# Side-chain swaps in a minibinder against a bacterial Spx/MgsR protein

The target was a bacterial Spx/MgsR family RNA polymerase-binding regulatory protein.

Target sequence: MIKIYTVASCSSCKKAKEWLEKQNLAYQEINLVTSRICKEDILEILALTEEGTGDIISRRSQAYQRLNIDFETIKLNDLIQIIEENPTLLRRPLIVDHKRLQVGYNDDEIRKFLPRKKREIQIKVATEASYNLDIEEQFHEG

Starting binder sequence: MSELLEIFRSGESSSAEVRRAAEIVRREFDLREMPISAYQFFAWAERIAGDPDAAETFEALARRNDRYRRDFLDWLEEKIRERQ

Predicted starting complex, target first:
């Protein structure tokens, strides 16, 4: 199950949801302001980062500037509480499926959430459609 | 207990060894007390050990993240000592 963590008035979040829907991929939307992100979700996201908290913490947020915390040395329990109290600390969207994490929206990188079989089928169908168009053009107005 | 430290200290531990060690760590210790850098190394190691298709090996993780590994090892060693 794909999860997408969003806020209101987030254009990248809208783009990500529209892409997922276009691909017929089921997803659960979690609004960071109206729903509490749970501890387990935070732990899953951290395990999927490449560079640690810097991947998911918005350094431009007002909360980040106000708190002035070294997010690499505080205790795990403190981080969980800080994020729960300051959801705008998180970069948006966050897209997660147990194996993969996407931060923000990127047309190319988001394709990693396609099942491999579906991706292979789409390539095959597109190739066959192109070939069939060429054949159809040959027979047109013979 | 010192076997746990050696498994994470060694860059050459197998996925099976790391998985078993991670299970022991989760069972025996309160991870909420970890500095986040220590938890980060542990969580990455656990994910890599549990995923047969992982692109990164434990050896690469350990080399690339030496400070995080040191923080985790320091934390774990302290917690082991506290239990004795």
């Amino acid at each position: 199950m794909i999860k997408i963590y969003t806020v209101a008035s987030c254009s990248s979040c809208k783009k990500a949801k529209e892409w997922l829907e276009k691909q017929n991929l089921a997803y659960q939307e979690i609004n960071l302001v109206t729903s509490r992100i749970c501890k387990e979700d935070i732990l899953e996201i951290l395990a999927l980062t490449e560079e640690g908290t810097g991947d998911i913490i918005s350094r431009r947020s007002q909360a980040y500037q106000r708190l002035n915390i070294d997010f690499e040395t505080i205790k795990l329990n403190d981080l969980i509480q800080i994020i729960e109290e300051n959801p705008t600390l998180l970069r948006r969207p966050l897209i997660v499926d147990h194996k993969r994490l996407q931060v923000g929206y990127n047309d190319d990188e988001i394709r990693k959430f396609l099942p491999r079989k579906k991706r292979e089928i789409q390539i095959k169908v597109a190739t066959e459609a192109s070939y069939n168009l060429d054949i159809e053009e040959q027979f047109h107005e013979g | 207990m010192s076997e746990l430290l050696e498994i994470f200290r060694s860059g050459e531990s197998s996925s099976a060894e790391v998985r078993r060690a991670a299970e022991i760590v989760r069972r025996e210790f309160d991870l909420r007390e970890m500095p986040i850098s220590a938890y980060q190394f542990f969580a990455w190691a656990e994910r890599i050990a549990g995923d047969p298709d992982a692109a990164e090996t434990f050896e690469a993780l350990a080399r690339r993240n030496d400070r995080y590994r040191r923080d985790f090892l320091d934390w774990l060693e302290e917690k082991i000592r506290e239990r004795q």

Every structure and binding outcome described here was predicted by computer, not measured.

## The binder's loop at 31–35 and helix 3

Round 1 made the swap E33R in the binder, and the variant was predicted to bind better than the start. This loop residue only grazed target K75, whether as glutamate or arginine, so its own contacts did not explain the gain. Next door, binder R32 no longer sat close to the like charge of target K39, which may have helped. The variant became the working design.

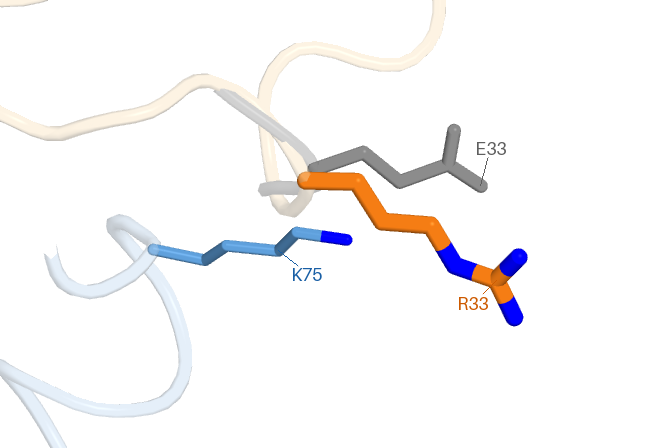
E33R is shown near target K75, with the old side chain in gray, the new one in orange and the target in blue. Only one of the repeated predictions is pictured each time, with dashes for its possible hydrogen bonds; the discussion ignores those that don't recur across predictions.

Round 2 combined W44F and Y68F and was far inferior by the score. In the working design, W44 on helix 3 lay against target A47 and the T49–G52 loop and hydrogen-bonded to T49, while binder Y68 on helix 5 bonded to target E72. Phenylalanine is aromatic but has neither the indole NH nor the hydroxyl. The variant could not be placed reliably on the target, and neither swap could be blamed alone.

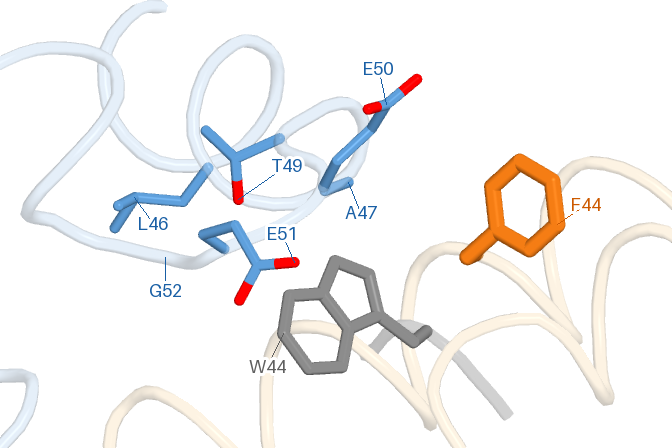
W44F is shown with target L46, A47 and T49–G52.

G11F, I36V and R64L came together in round 3, which underperformed in silico. Binder position 11 made no lasting contact in either form. On helix 3, the smaller V36 traded contact with target K75 and L76 for contact and a backbone hydrogen bond with E72. On helix 4, leucine could not replace arginine's bond to the backbone of target E50, and binder D53 also lost its salt bridge to target K99. Any of these changes could have contributed.

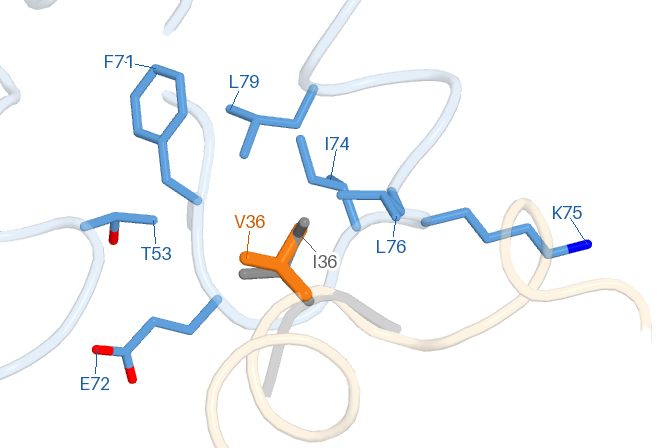
I36V appears among target residues including E72, I74, L76 and L79.

Round 4, with Y39Q and D53E, was predicted to bind much worse. Binder Y39 on helix 3 had rested against target L43 and L76, and loop residue D53 had paired with target K99. No trustworthy pose emerged for the variant. Glutamate preserves aspartate's charge, whereas glutamine offers leucines much less nonpolar surface than a ring, so Y39Q seemed the likelier cause, though it was not tested separately.

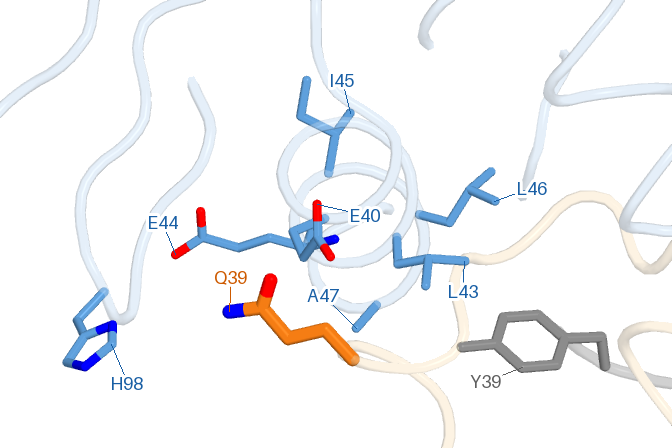
Y39Q is overlaid on the working design's pose, near target L43, L46 and A47.

The pair R32K and Q40M left the score about level in round 5. Binder position 32 kept its backbone hydrogen bonds to target L76 and N77, which need no particular side chain, although lysine brought a positive charge near target K39. On helix 3, methionine gave up glutamine's bonds to target T49 and the L46 backbone but leaned on L46 and G52. Nonpolar contact may have compensated for the lost bonds. Neither swap was kept.

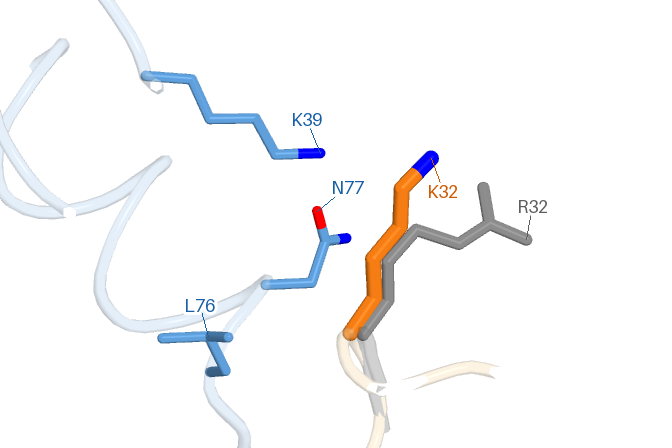
R32K is drawn beside target K39, L76 and N77.

Round 6 tried L31P alone, and it underperformed by a wide margin in silico. Both leucine and proline merely brushed target L76, so direct contact offered little explanation. Proline restricts the backbone and lacks an amide hydrogen, and it may have distorted the binder loop that pairs with target L76 and N77. Binder R32 also ended up near target K39 again.

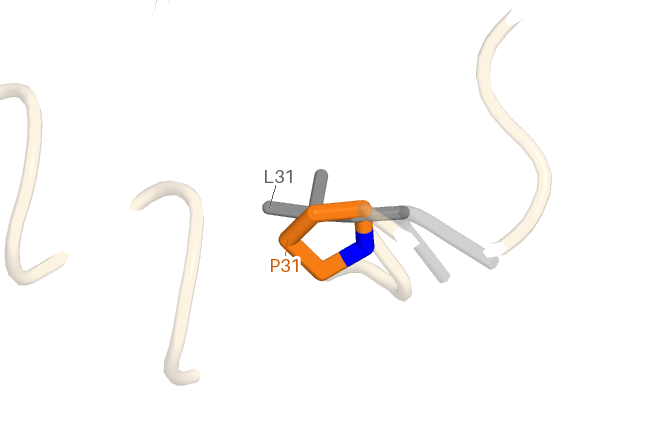
L31P is shown with no target residue close enough to draw.

## Charged residues around the interface

In round 7, R64W and R67F gave a variant far inferior by the score. Binder R64 had hydrogen-bonded to the backbone of target E50, and R67 on helix 5 had formed a salt bridge with target E72. Tryptophan scarcely reached E50, phenylalanine found no stable partner, and binder D51 and D53 lost their bridges to target K99. Large neutral rings were probably a poor match for these acidic target loops.

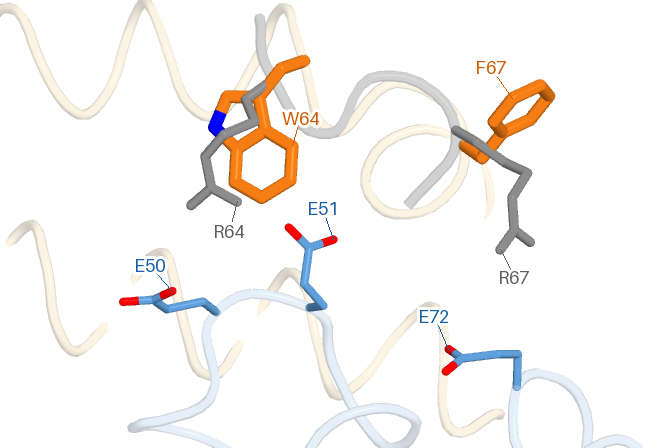
R64W and R67F are shown with target E50, E51 and E72.

Round 8 paired R32E with I36V and outperformed the working design in silico. Reversing the charge at binder position 32 created a salt bridge with target K39 while preserving the backbone bonds. V36 again bonded to the backbones of target E72 and I74, and binder S37 now engaged E72 too. The salt bridge and the closer backbone pairing were both plausible contributors, and valine's presence here cautioned against blaming it for round 3. Both swaps joined E33R in the working design.

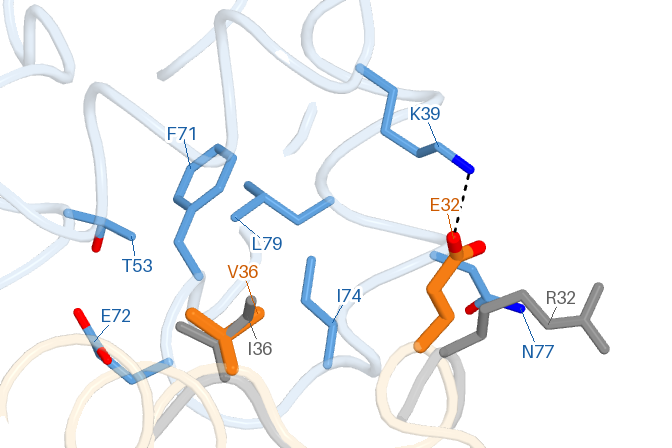
I36V and R32E appear with target residues including K39, E72, I74, N77 and L79.

## The target's leucine patch, K75 and the E50–E51 loop

Y39W, the only swap of round 9, made little difference to predicted binding. The larger ring reached target L46 as well as L43 and L76, and binder Y68 gained a bond to the backbone of target E51. However, binder Q40 and W44 lost their bonds to the side chain of target T49. Gains and losses may have cancelled, and the working design kept tyrosine.

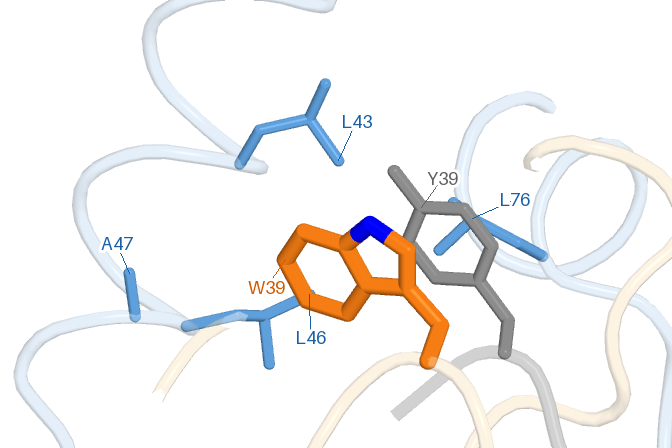
Y39W is shown against target L43, L46, A47 and L76.

Round 10 combined R33E with Y39W and also came out roughly even by the score. Restoring glutamate replaced a like-charge approach to target K75 with a salt bridge, while tryptophan made the same trade of added L46 contact for lost T49 bonds. An attractive charge pair in the model was therefore no guarantee of a gain. The pair was not carried forward.

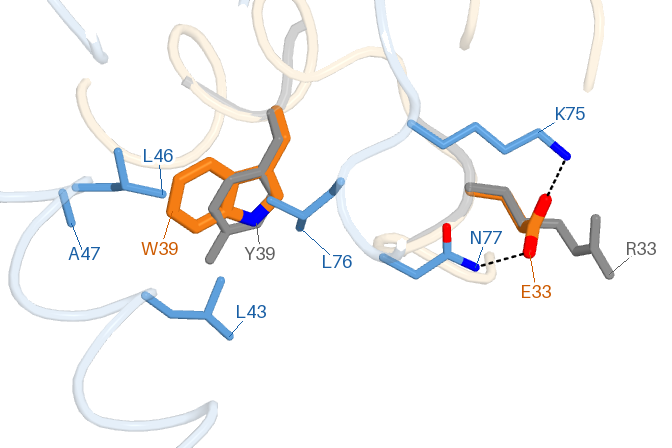
Y39W and R33E are drawn with target residues including L43, L46, K75 and L76.

R33E by itself, in round 11, performed on a par with the working design in silico. Glutamate removed the like charge near target K75 but this time hardly touched that lysine, and binder R64 lost its bond to the target E50 backbone. Undoing round 1 thus cost nothing evident, perhaps because arginine's benefit had depended on having R32 beside it. The working design was unchanged.

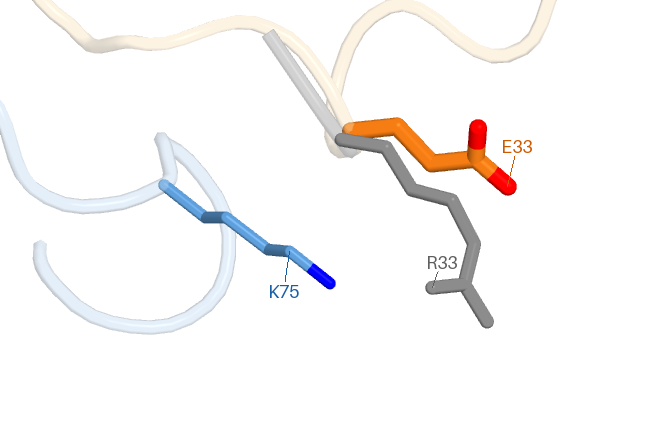
R33E is shown next to target K75.

Round 12 brought together R33E, Y39W and N65Q, and the result was superior by the score. E33 only skimmed target K75, and W39 covered target L43, L46 and L76 as before. Binder loop residue N65 had made no steady contact, but glutamine, longer by a methylene, hydrogen-bonded to target E51 and the backbone of E50. Since this variant differed from round 10 only by N65Q, that extra reach was the likely source of the gain, at least in this background. All three swaps entered the working design.

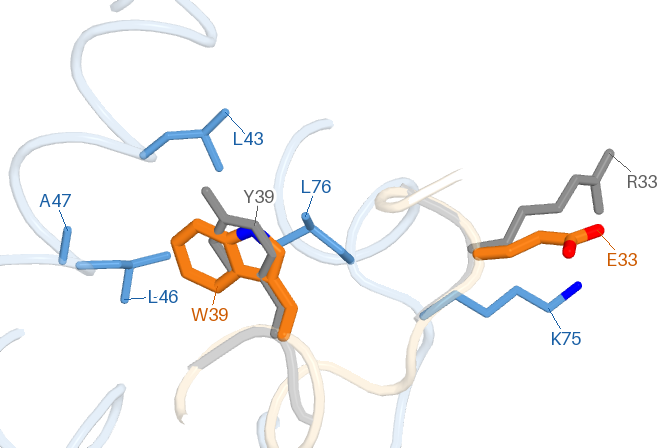
Y39W and R33E appear beside target L43, L46, A47, K75 and L76.

## Helix 3 against the target's loops

With V36W, round 13 was predicted to bind far worse. Valine had fitted against target E72, I74 and L79. Tryptophan extended to target G52 and T53 and bonded to the F71 backbone, but binder positions 36 and 37 both lost their backbone bonds to target E72. The bulky ring apparently disturbed a close approach of the main chains, and its new contacts did not make up for that.

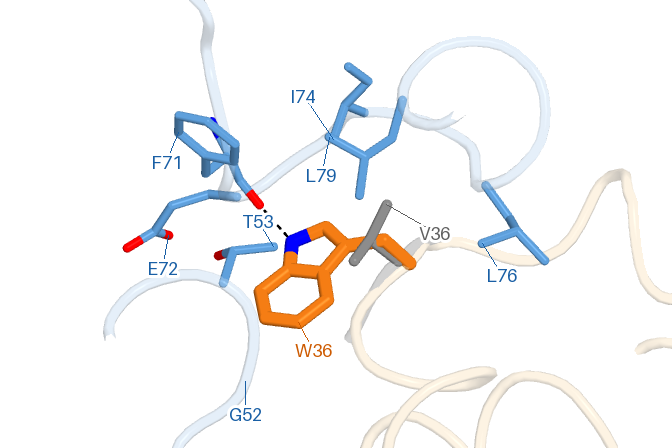
V36W is shown among target residues including G52, T53, F71, E72 and I74.

Round 14 introduced S15N, E32K and W44Y and was inferior by the score. Position 15, on binder helix 2, had no steady target contact before or after. K32 turned the salt bridge with target K39 into a meeting of like charges. Y44 hydrogen-bonded along the target loop but rested only on T49, where tryptophan had covered T49 through G52. Either the charge reversal or the smaller ring could have accounted for the decline.

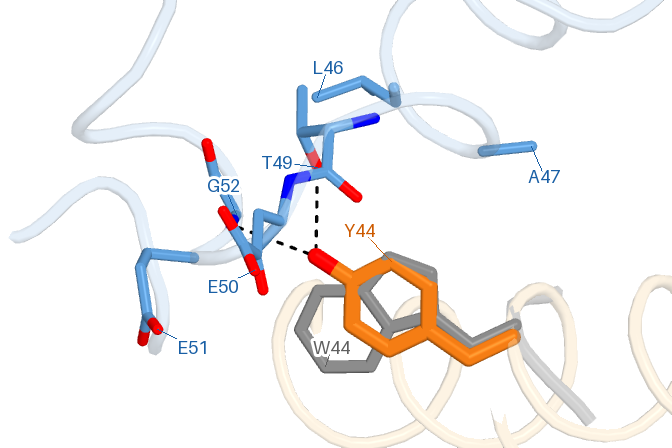
W44Y is drawn with target L46, A47 and the T49–G52 loop.

The single swap W44R underperformed heavily in silico in round 15. Arginine formed a salt bridge with target E50 and bonded to the L48 and T49 backbones, but the broad contact of the indole was gone. Binder Q40 and R47 also lost their bonds to the backbones of target L46 and A47. Together with the phenylalanine and tyrosine variants, this suggested that position 44 needed a large, flat ring more than a complementary charge.

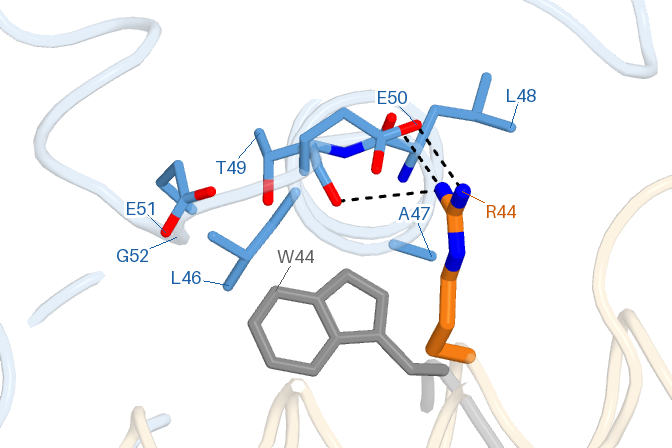
W44R is shown alongside target L46 through G52.

Round 16 carried P35E, V36R and D51W, and predicted binding was much worse. P35E removed a rigid residue just before binder helix 3, where target contact was light either way. R36 formed a salt bridge with target E72 but, like W36, cost positions 36 and 37 their backbone bonds to it. W51 lay against target H98 and K99, where aspartate had only grazed K99. The resemblance to round 13 pointed to crowding at position 36, without clearing the other swaps.

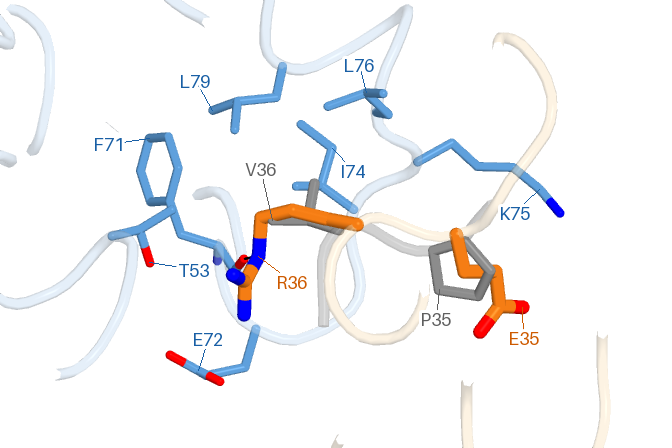
V36R and P35E appear with target residues including T53, F71, E72, I74 and K75.

## Polar contacts at target K99, E72 and L46

In round 17, D53Q was essentially tied with the working design by the score. The neutral amide lost the salt bridge to target K99 and barely reached it. Meanwhile, binder R47 shifted its hydrogen bond from the backbone of target A47 to that of H98, and binder Y68 bonded to target E72. The bridge seemed dispensable or readily compensated, but aspartate was retained.

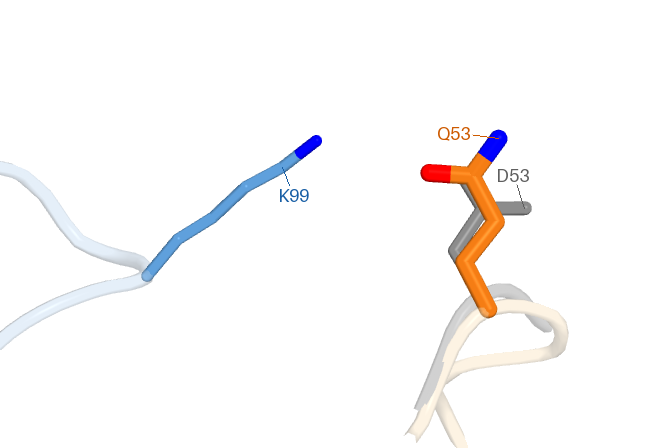
D53Q is shown near target K99.

Round 18 made the swaps S37Q and Q40T and was predicted to bind worse. Q37 still hydrogen-bonded to target E72, but without serine's backbone pairing. The shorter T40 lost the bond to the target L46 backbone and only skirted G52, and binder W44 lost contact with target E50 and E51. Helix 3 appeared less well seated, though the swaps' effects could not be separated. Both were dropped.

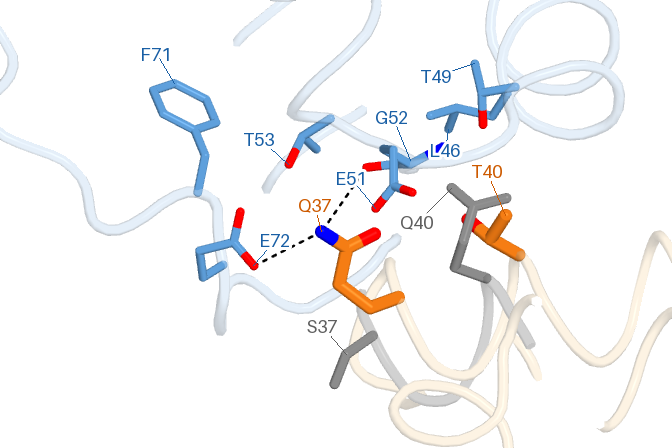
Q40T and S37Q are drawn with target residues including L46, T49, G52 and E72.

## The interface as a whole

The best design was that of round 12, far superior to the start by the score and with a confidently predicted interface. It carried R32E, I36V, Y39W and N65Q, position 33 having returned to glutamate.

Final binder sequence: MSELLEIFRSGESSSAEVRRAAEIVRREFDLEEMPVSAWQFFAWAERIAGDPDAAETFEALARRQDRYRRDFLDWLEEKIRERQ

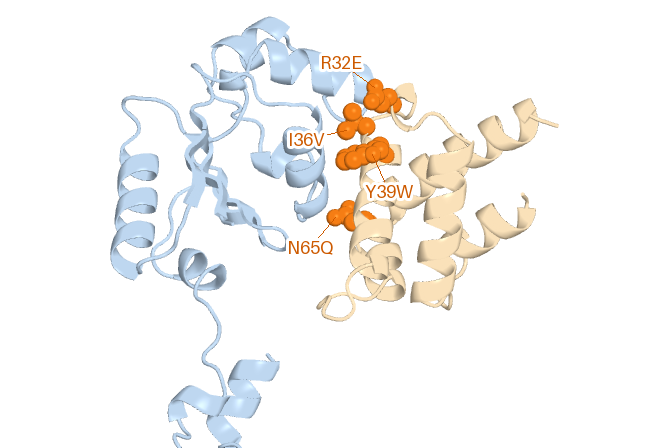
The final complex is shown with the target in pale blue, the binder in pale orange and the side chains that differ from the start as orange spheres.

The predictions favored a binder whose residues 32, 34, 36 and 37 paired backbone to backbone with the target's E72–N77 stretch, with a compact hydrophobic side chain such as valine at 36. Along helix 3, they favored tyrosine or tryptophan at 39 over the target's leucines and tryptophan at 44 across its T49–G52 loop. Position 40 accepted glutamine or methionine, both long enough to reach target L46. Binder A43 and R47 also met target A47 and L48, but were never varied.

Around that core, the preferred design had an acid at 32 facing target K39, and arginine at 64 and glutamine at 65 reaching target E50 and E51. Binder positions 33 and 53 were tolerant in the later designs. The predictions argued most clearly against proline at 31, bulk at 36 and arginine at 44. With less certainty, because the swaps came in combinations, they also disfavored a smaller ring at 44, loss of the ring at 39, a short side chain at 40, and aromatic replacements for the arginines at 64 and 67.